The target was a bacterial antitoxin, possibly a single domain of it.

Target sequence: MPTKEERLMDEQLWQRITMDPKVMVGKPVIRGTRVPVELIVRMLAQGIPEGDILREYPRLQPEDIRAALTYAARVLAQEDVFPLSTPA

Starting nanobody, numbered sequentially along the chain: EVQLAESGGGLVEPGGSLRLSCAASGRSVSDMDMGWGRQAPGKQRELVATIDIDGSTDYVDSVKGRFTISRDNAKNTVYLQMNSLKPEDTAVYYCNAEYFDDSGDFLASWGQGTQVTVSS

A model of the two together, with the target as the first chain:
Amino acid sequence: MPTKEERLMDEQLWQRITMDPKVMVGKPVIRGTRVPVELIVRMLAQGIPEGDILREYPRLQPEDIRAALTYAARVLAQEDVFPLSTPA
Amino acid sequence: EVQLAESGGGLVEPGGSLRLSCAASGRSVSDMDMGWGRQAPGKQRELVATIDIDGSTDYVDSVKGRFTISRDNAKNTVYLQMNSLKPEDTAVYYCNAEYFDDSGDFLASWGQGTQVTVSS
Repeated sequence: MPTKEERLMDEQLWQRITMDPKVMVGKPVIRGTRVPVELIVRMLAQGIPEGDILREYPRLQPEDIRAALTYAARVLAQEDVFPLSTPA
Repeated sequence: EVQLAESGGGLVEPGGSLRLSCAASGRSVSDMDMGWGRQAPGKQRELVATIDIDGSTDYVDSVKGRFTISRDNAKNTVYLQMNSLKPEDTAVYYCNAEYFDDSGDFLASWGQGTQVTVSS
């Protein structure tokens, strides 16, 4: 389980994500840019090094890469419609 | 893919002025987030000025009040007016564009660069 410090860091990273109806019909982007969160996750999944991502998309900060991953992790965790119940 | 061609660099004395031009092809400059980056010898490239699709501009502190980014949609060109130039402004200046293509993919493009040298 993540430590208290790791949870506080994750909350700070979450604030770097925004949804603007004028960009990709409100899909998540990095705040202050139009770079989609899904693009960042896709580039990481393809094995593109973080330094190359930042060089190609210079409006991004290093923290934005972590913010994209934090967003994706939260979305995946929240997609459990029927979590296992505690035993009666 | 968008192609970007920079011009207007050169040698200038401290306190002088230059205007850089970035001619775009393949997409309208009004549909892209445009910008200028620079790379001094031995340093990483840094964005110094941006103009987004809404026309909002932003600058790094070291150039505020001296540099002005603008665009001319009819010529499909973005400009960087550089006034009160200092030796520390010496760098290769690159035009940058970020945009959604016709397939909805988000892309970035950089030009080949134009040299600006500020020296007495």

All structures and effects described here were computed, and none was measured by experiment.

With the starting design as the baseline, D33Y sharply lowered predicted affinity. Asp33, in CDR1, had formed a salt bridge with the target's Arg34 and a backbone hydrogen bond to its Arg59. The variant could not be placed reliably, but a bulky, neutral ring was presumably a poor substitute for a small acid beside these arginines.

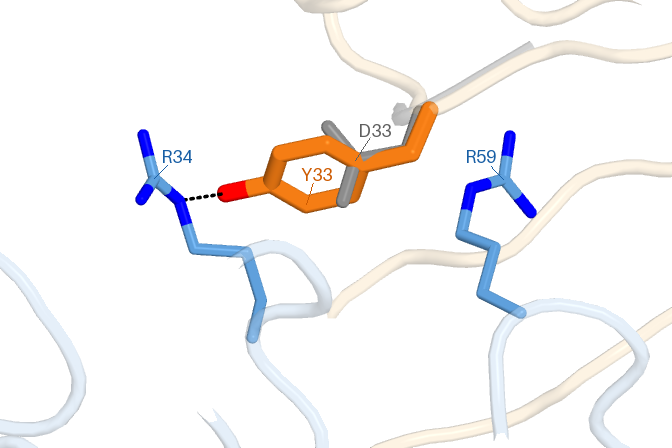
D33Y near the target's Arg34 and Arg59, with the old side chain gray, the new one orange and target residues blue. Only one of the repeated predictions is pictured each time, with dashes for its possible hydrogen bonds; the text follows the consensus of the predictions, so the two can differ.

The call for D33S with T50I was weaker predicted binding. Ser33 hydrogen-bonded to the target's Arg59 but gave up the Arg34 salt bridge. In CDR2, Ile50 packed against Arg59, which the threonine had only grazed. The binder's Met34 also lost its backbone hydrogen bond to Arg59, and its Phe100 left Arg34, so the new contacts apparently did not cover the losses.

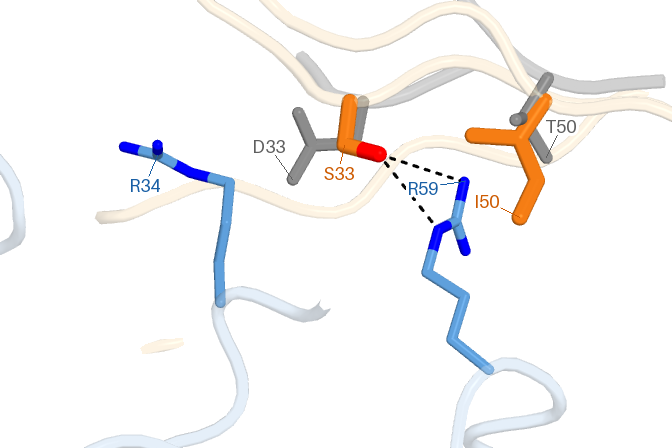
D33S and T50I with the target's Arg34 and Arg59.

D33T and G35Q, modeled together, appeared to impair binding. No dependable pose emerged. The acid at 33 was gone again, and glutamine may have crowded the spot where the binder's Gly35 had lain close to the target's Arg59.

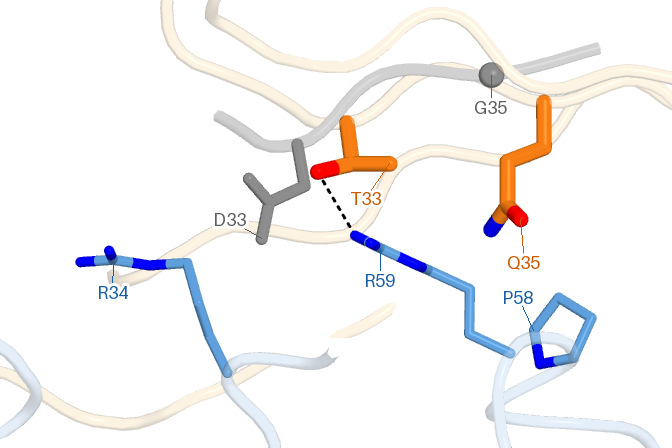
D33T and G35Q with the target's Arg34, Pro58 and Arg59.

The verdict on N96H was improved predicted binding. Asn96, in CDR3, had hydrogen-bonded to the target's Arg59, whereas histidine bonded to the backbone of Glu56 and packed on Pro58. Its ring, both flat and polar, seemed well suited to a proline beside exposed backbone. The binder's Thr50 now packed on Arg59 and its Trp110 bonded to the Arg55 backbone, although Asp33 lost its backbone bond to Arg59. This became the working design.

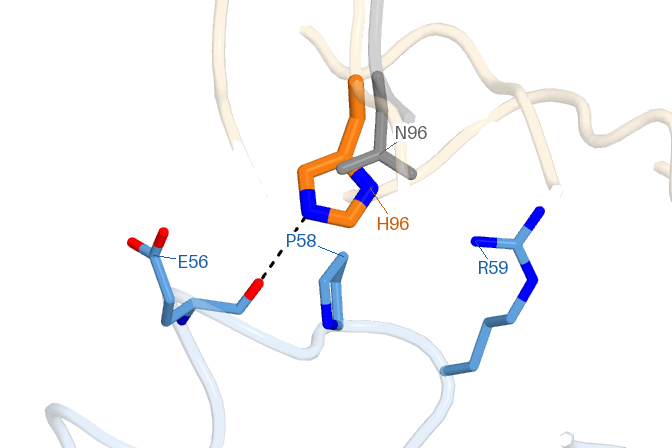
N96H with the target's Glu56, Pro58 and Arg59.

For D52Y with F106Y, the predicted change in binding was a decrease. Asp52, in CDR2, had formed a salt bridge with the target's Arg59, which tyrosine merely brushed. In CDR3, Tyr106 did what phenylalanine had done, packing on the target's Arg34, Val35, Pro36, Leu39 and Tyr57 and hydrogen-bonding to Tyr57 through its backbone. That made position 52 the likelier cause, despite new hydrogen bonds to Arg59 from the binder's Thr50 and His96.

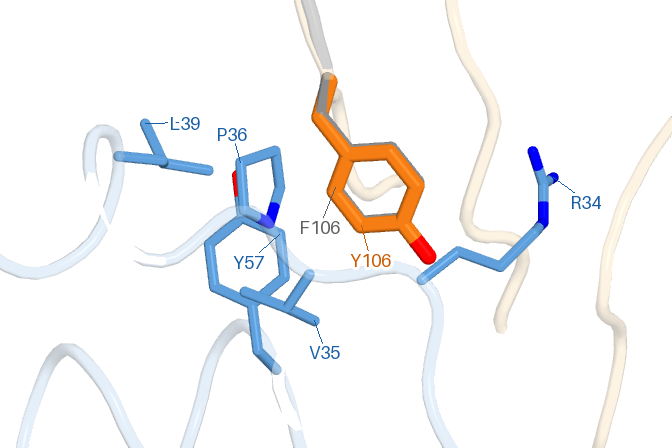
F106Y with the target's Arg34, Val35, Pro36, Leu39 and Tyr57.

Against the working design, D52Q, E98W and F106W together greatly lowered predicted affinity, and left the pose uncertain. Glu98, in CDR3, had packed on the target's Tyr57 and Arg59 and, like Asp52, paired with the arginine's charge. Removing both acids while adding two large indoles could have spoiled charge and shape at once.

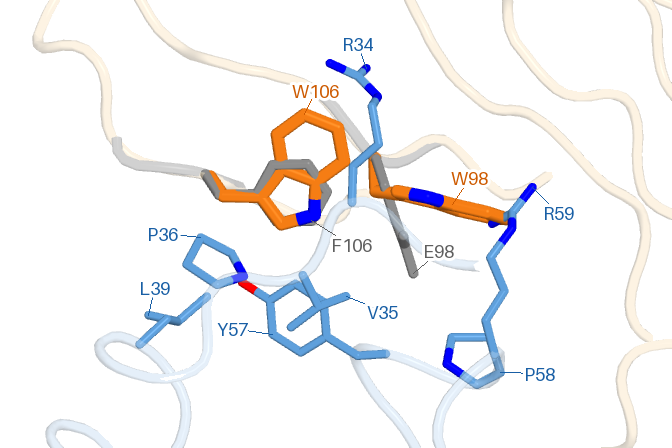
F106W and E98W, laid onto the earlier design's pose, with target residues including Pro36, Tyr57 and Arg59.

For I53T with A108Y, the computed call was that binding fell steeply. Ile53, in CDR2, had rested on the target's Arg34, and Ala108, in CDR3, on its Glu56 and Tyr57. Without a credible pose I could only infer that threonine offered too little nonpolar surface, or that tyrosine was too large for the alanine's place.

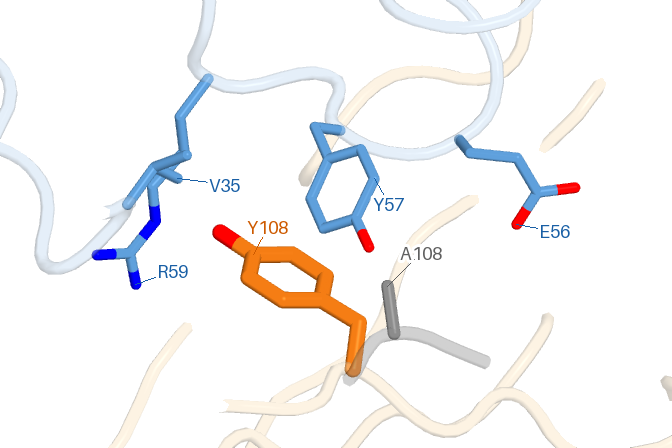
A108Y with the target's Val35, Glu56, Tyr57 and Arg59.

A model combining D33I, T50L and F106Y suggested impaired binding. Ile33 packed on the target's Arg34 instead of pairing with its charge, a role the binder's Asp52 picked up. Leu50 and Tyr106 preserved their predecessors' contacts. However, the Met34 and His96 hydrogen bonds to the target disappeared, as did packing between framework Leu47 and Arg59. Replacing a salt bridge evidently did not suffice when the surrounding network loosened.

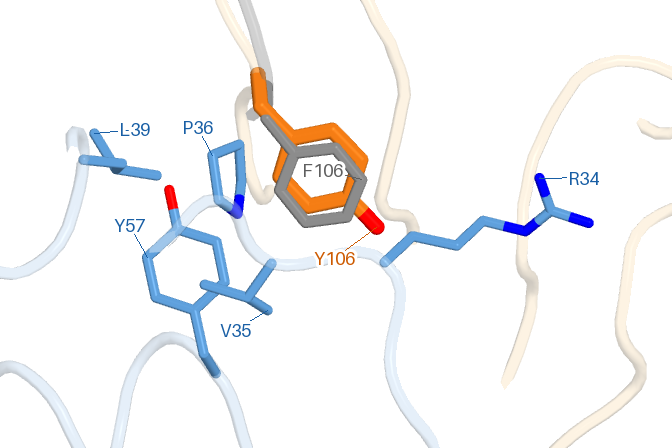
F106Y with the target's Arg34, Val35, Pro36, Leu39 and Tyr57.

The predicted verdict on F106L was much reduced binding. Leucine retained most of the ring's contacts but no longer reached the target's Arg34, and the binder's Phe100 slipped off Pro36. As this mutation came alone, it argued that hydrophobicity was not enough here: the patch seemed to need a broad aromatic face.

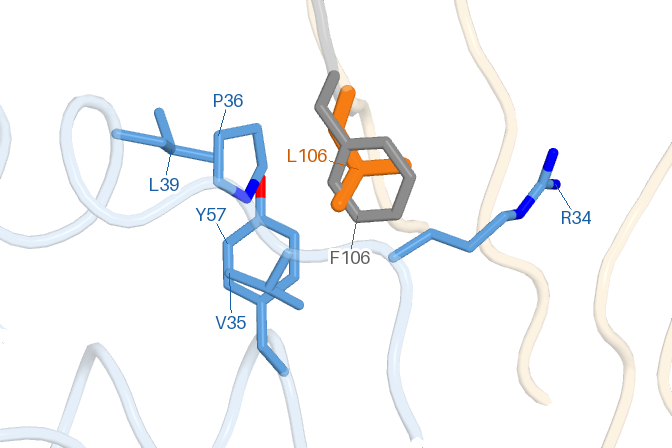
F106L with the target's Arg34, Val35, Pro36, Leu39 and Tyr57.

A108I produced a large decrease in computed binding. Isoleucine packed on the target's Glu56 and Tyr57 just as alanine had, but its neighbors rearranged. The binder's His96 and Phe106 lost their hydrogen bonds to those residues, and Glu98 came off Tyr57. Framework Arg45 and Trp110 found new bonds to the target backbone, apparently without compensating. The branched side chain probably wedged CDR3 out of position.

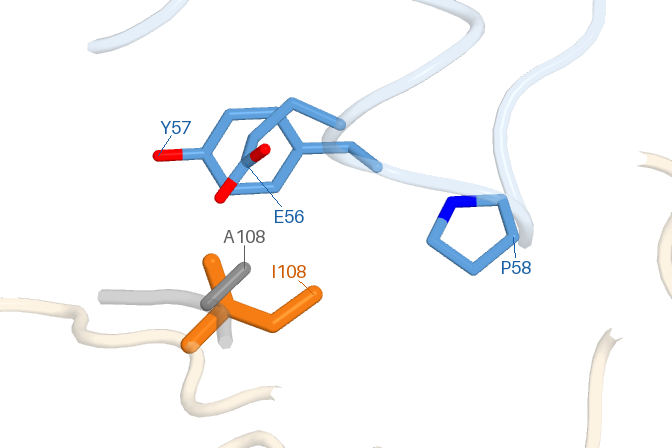
A108I with the target's Glu56, Tyr57 and Pro58.

Relative to the working design, D31G, D33S and E98L lowered predicted affinity severely, with no trustworthy pose. Asp31, in CDR1, had been only marginally in contact with the target's Arg34, but Asp33 and Glu98 had supplied salt bridges to Arg34 and Arg59. Stripping so much negative charge from opposite these arginines was a plausible cause.

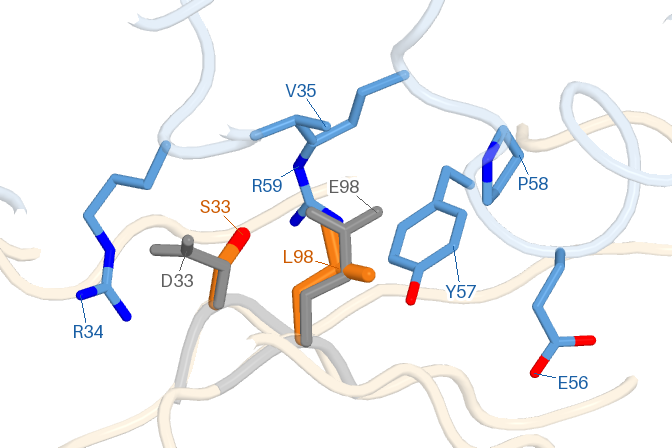
E98L and D33S, laid onto the earlier design's pose, with target residues including Arg34, Tyr57 and Arg59.

The call on E98D was that predicted binding dropped sharply. The complex could not be modeled with confidence, although the charge was unchanged. Glutamate's extra methylene probably let it lie against the target's Tyr57 and still reach Arg59.

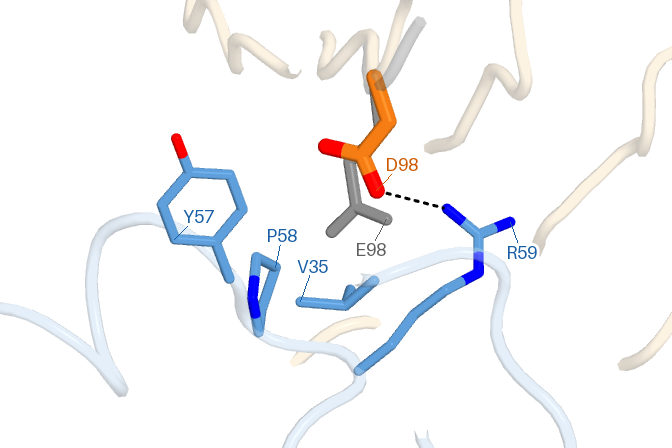
E98D with the target's Val35, Tyr57, Pro58 and Arg59.

When modeled, F106T appeared to damage binding badly. It gave no reliable pose to inspect, but a small, polar threonine could hardly have covered the target's Val35, Pro36, Leu39 and Tyr57 as the ring had.

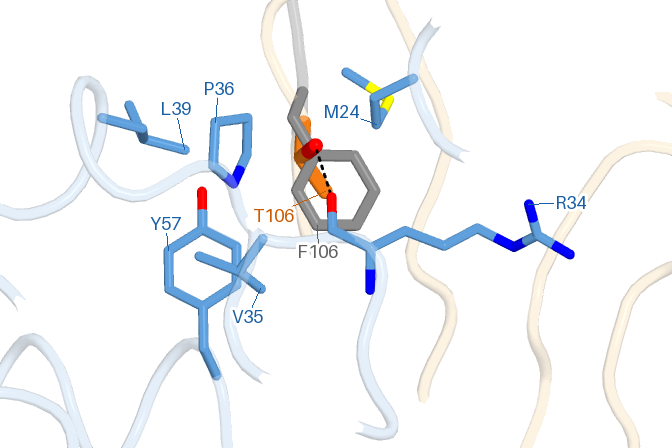
F106T with the target's Met24, Arg34, Val35, Pro36, Leu39 and Tyr57.

The verdict on D52E with F106I was greatly reduced predicted binding, again with an unresolved pose. Glutamate kept the charge facing the target's Arg59 but lengthened the side chain, while isoleucine removed the ring. The leucine and threonine results made position 106 a sufficient suspect, leaving the effect of Glu52 unknown.

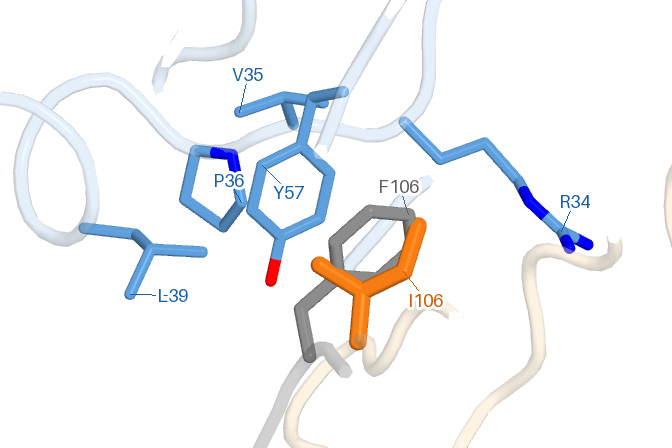
F106I with the target's Arg34, Val35, Pro36, Leu39 and Tyr57.

With F106Y and L107P, the predicted change was an increase in binding. Tyr106 kept the phenylalanine's contacts, and Pro107, like the leucine, only skimmed the target's Tyr57. The binder's Asp105 gained a salt bridge with the target's Arg42, while Glu98 lost its packing on Tyr57. Proline may have stiffened CDR3 in a shape that presented Asp105, although neither mutation was tested alone. Both were carried into the working design.

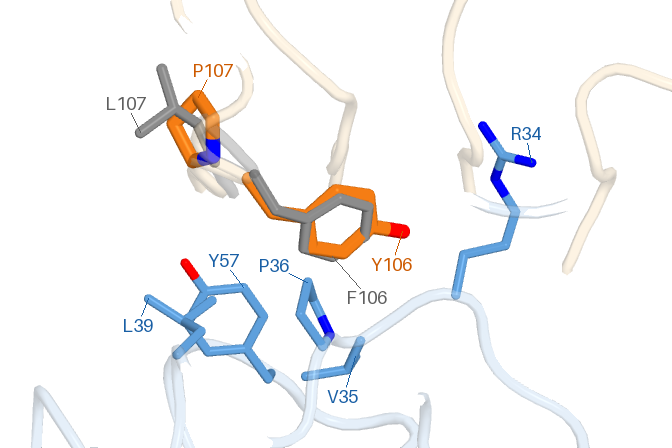
F106Y and L107P with the target's Arg34, Val35, Pro36, Leu39 and Tyr57.

Against that new baseline, I51L left predicted affinity about level. Ile51, in CDR2, had scarcely met the target's Arg59, and leucine made no persistent contact, so little was at stake. The working design kept isoleucine.

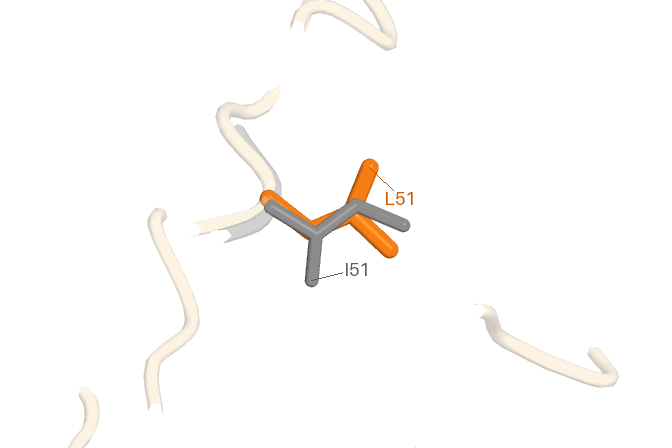
I51L, with no target residue close enough to be drawn.

The call for D52N, F100V and S109V was stronger predicted binding. Asn52 replaced the salt bridge to the target's Arg59 with a hydrogen bond. In CDR3, Val100 held on to the target's Met24 but released Arg34 and Pro36, and Val109 lost serine's faint contact with Glu56. The binder's Glu98 shifted its packing from Arg59 to Tyr57, and Ala108 left Glu56. These contacts, mostly losses, did not explain the gain, and no single mutation could be credited. All three were kept.

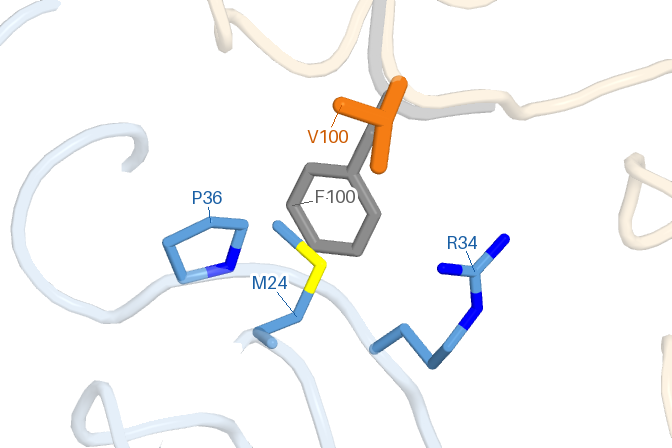
F100V with the target's Met24, Arg34 and Pro36.

That variant was the best overall, carrying D52N, N96H, F100V, F106Y, L107P and S109V. It was predicted to bind far better than the start, with a confidently modeled interface.

Final sequence: EVQLAESGGGLVEPGGSLRLSCAASGRSVSDMDMGWGRQAPGKQRELVATINIDGSTDYVDSVKGRFTISRDNAKNTVYLQMNSLKPEDTAVYYCHAEYVDDSGDYPAVWGQGTQVTVSS

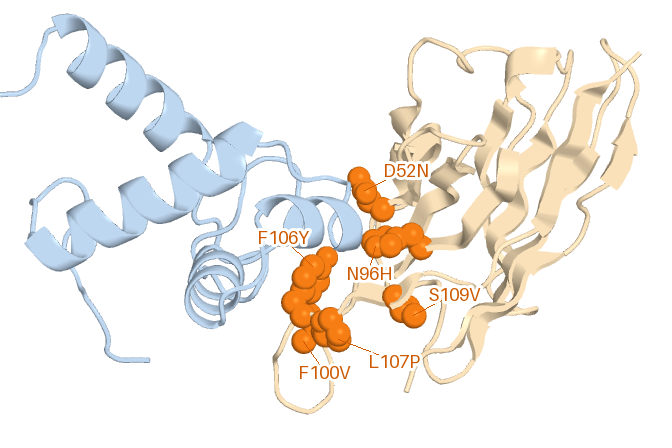
The final complex, with the target pale blue, the binder pale orange and the side chains that differ from the start as orange spheres.

Taken together, the predictions favored phenylalanine or tyrosine at binder position 106, covering the target's Val35, Pro36, Leu39 and Tyr57 and reaching Arg34. They also favored acids facing the target's arginines: Asp33 for Arg34, a full-length Glu98 for Arg59 and, more tentatively, Asp105 for Arg42. His96 suited the Glu56 backbone and Pro58, supported by framework Leu47 and Trp110. Position 52 accepted a short polar side chain, charged or not, and valine sufficed at 100 against the target's Met24, while the best design also had proline at 107. The changes to avoid, by these predictions, were replacing Asp33, shortening or neutralizing Glu98, removing the ring at 106 and adding bulk at Ala108.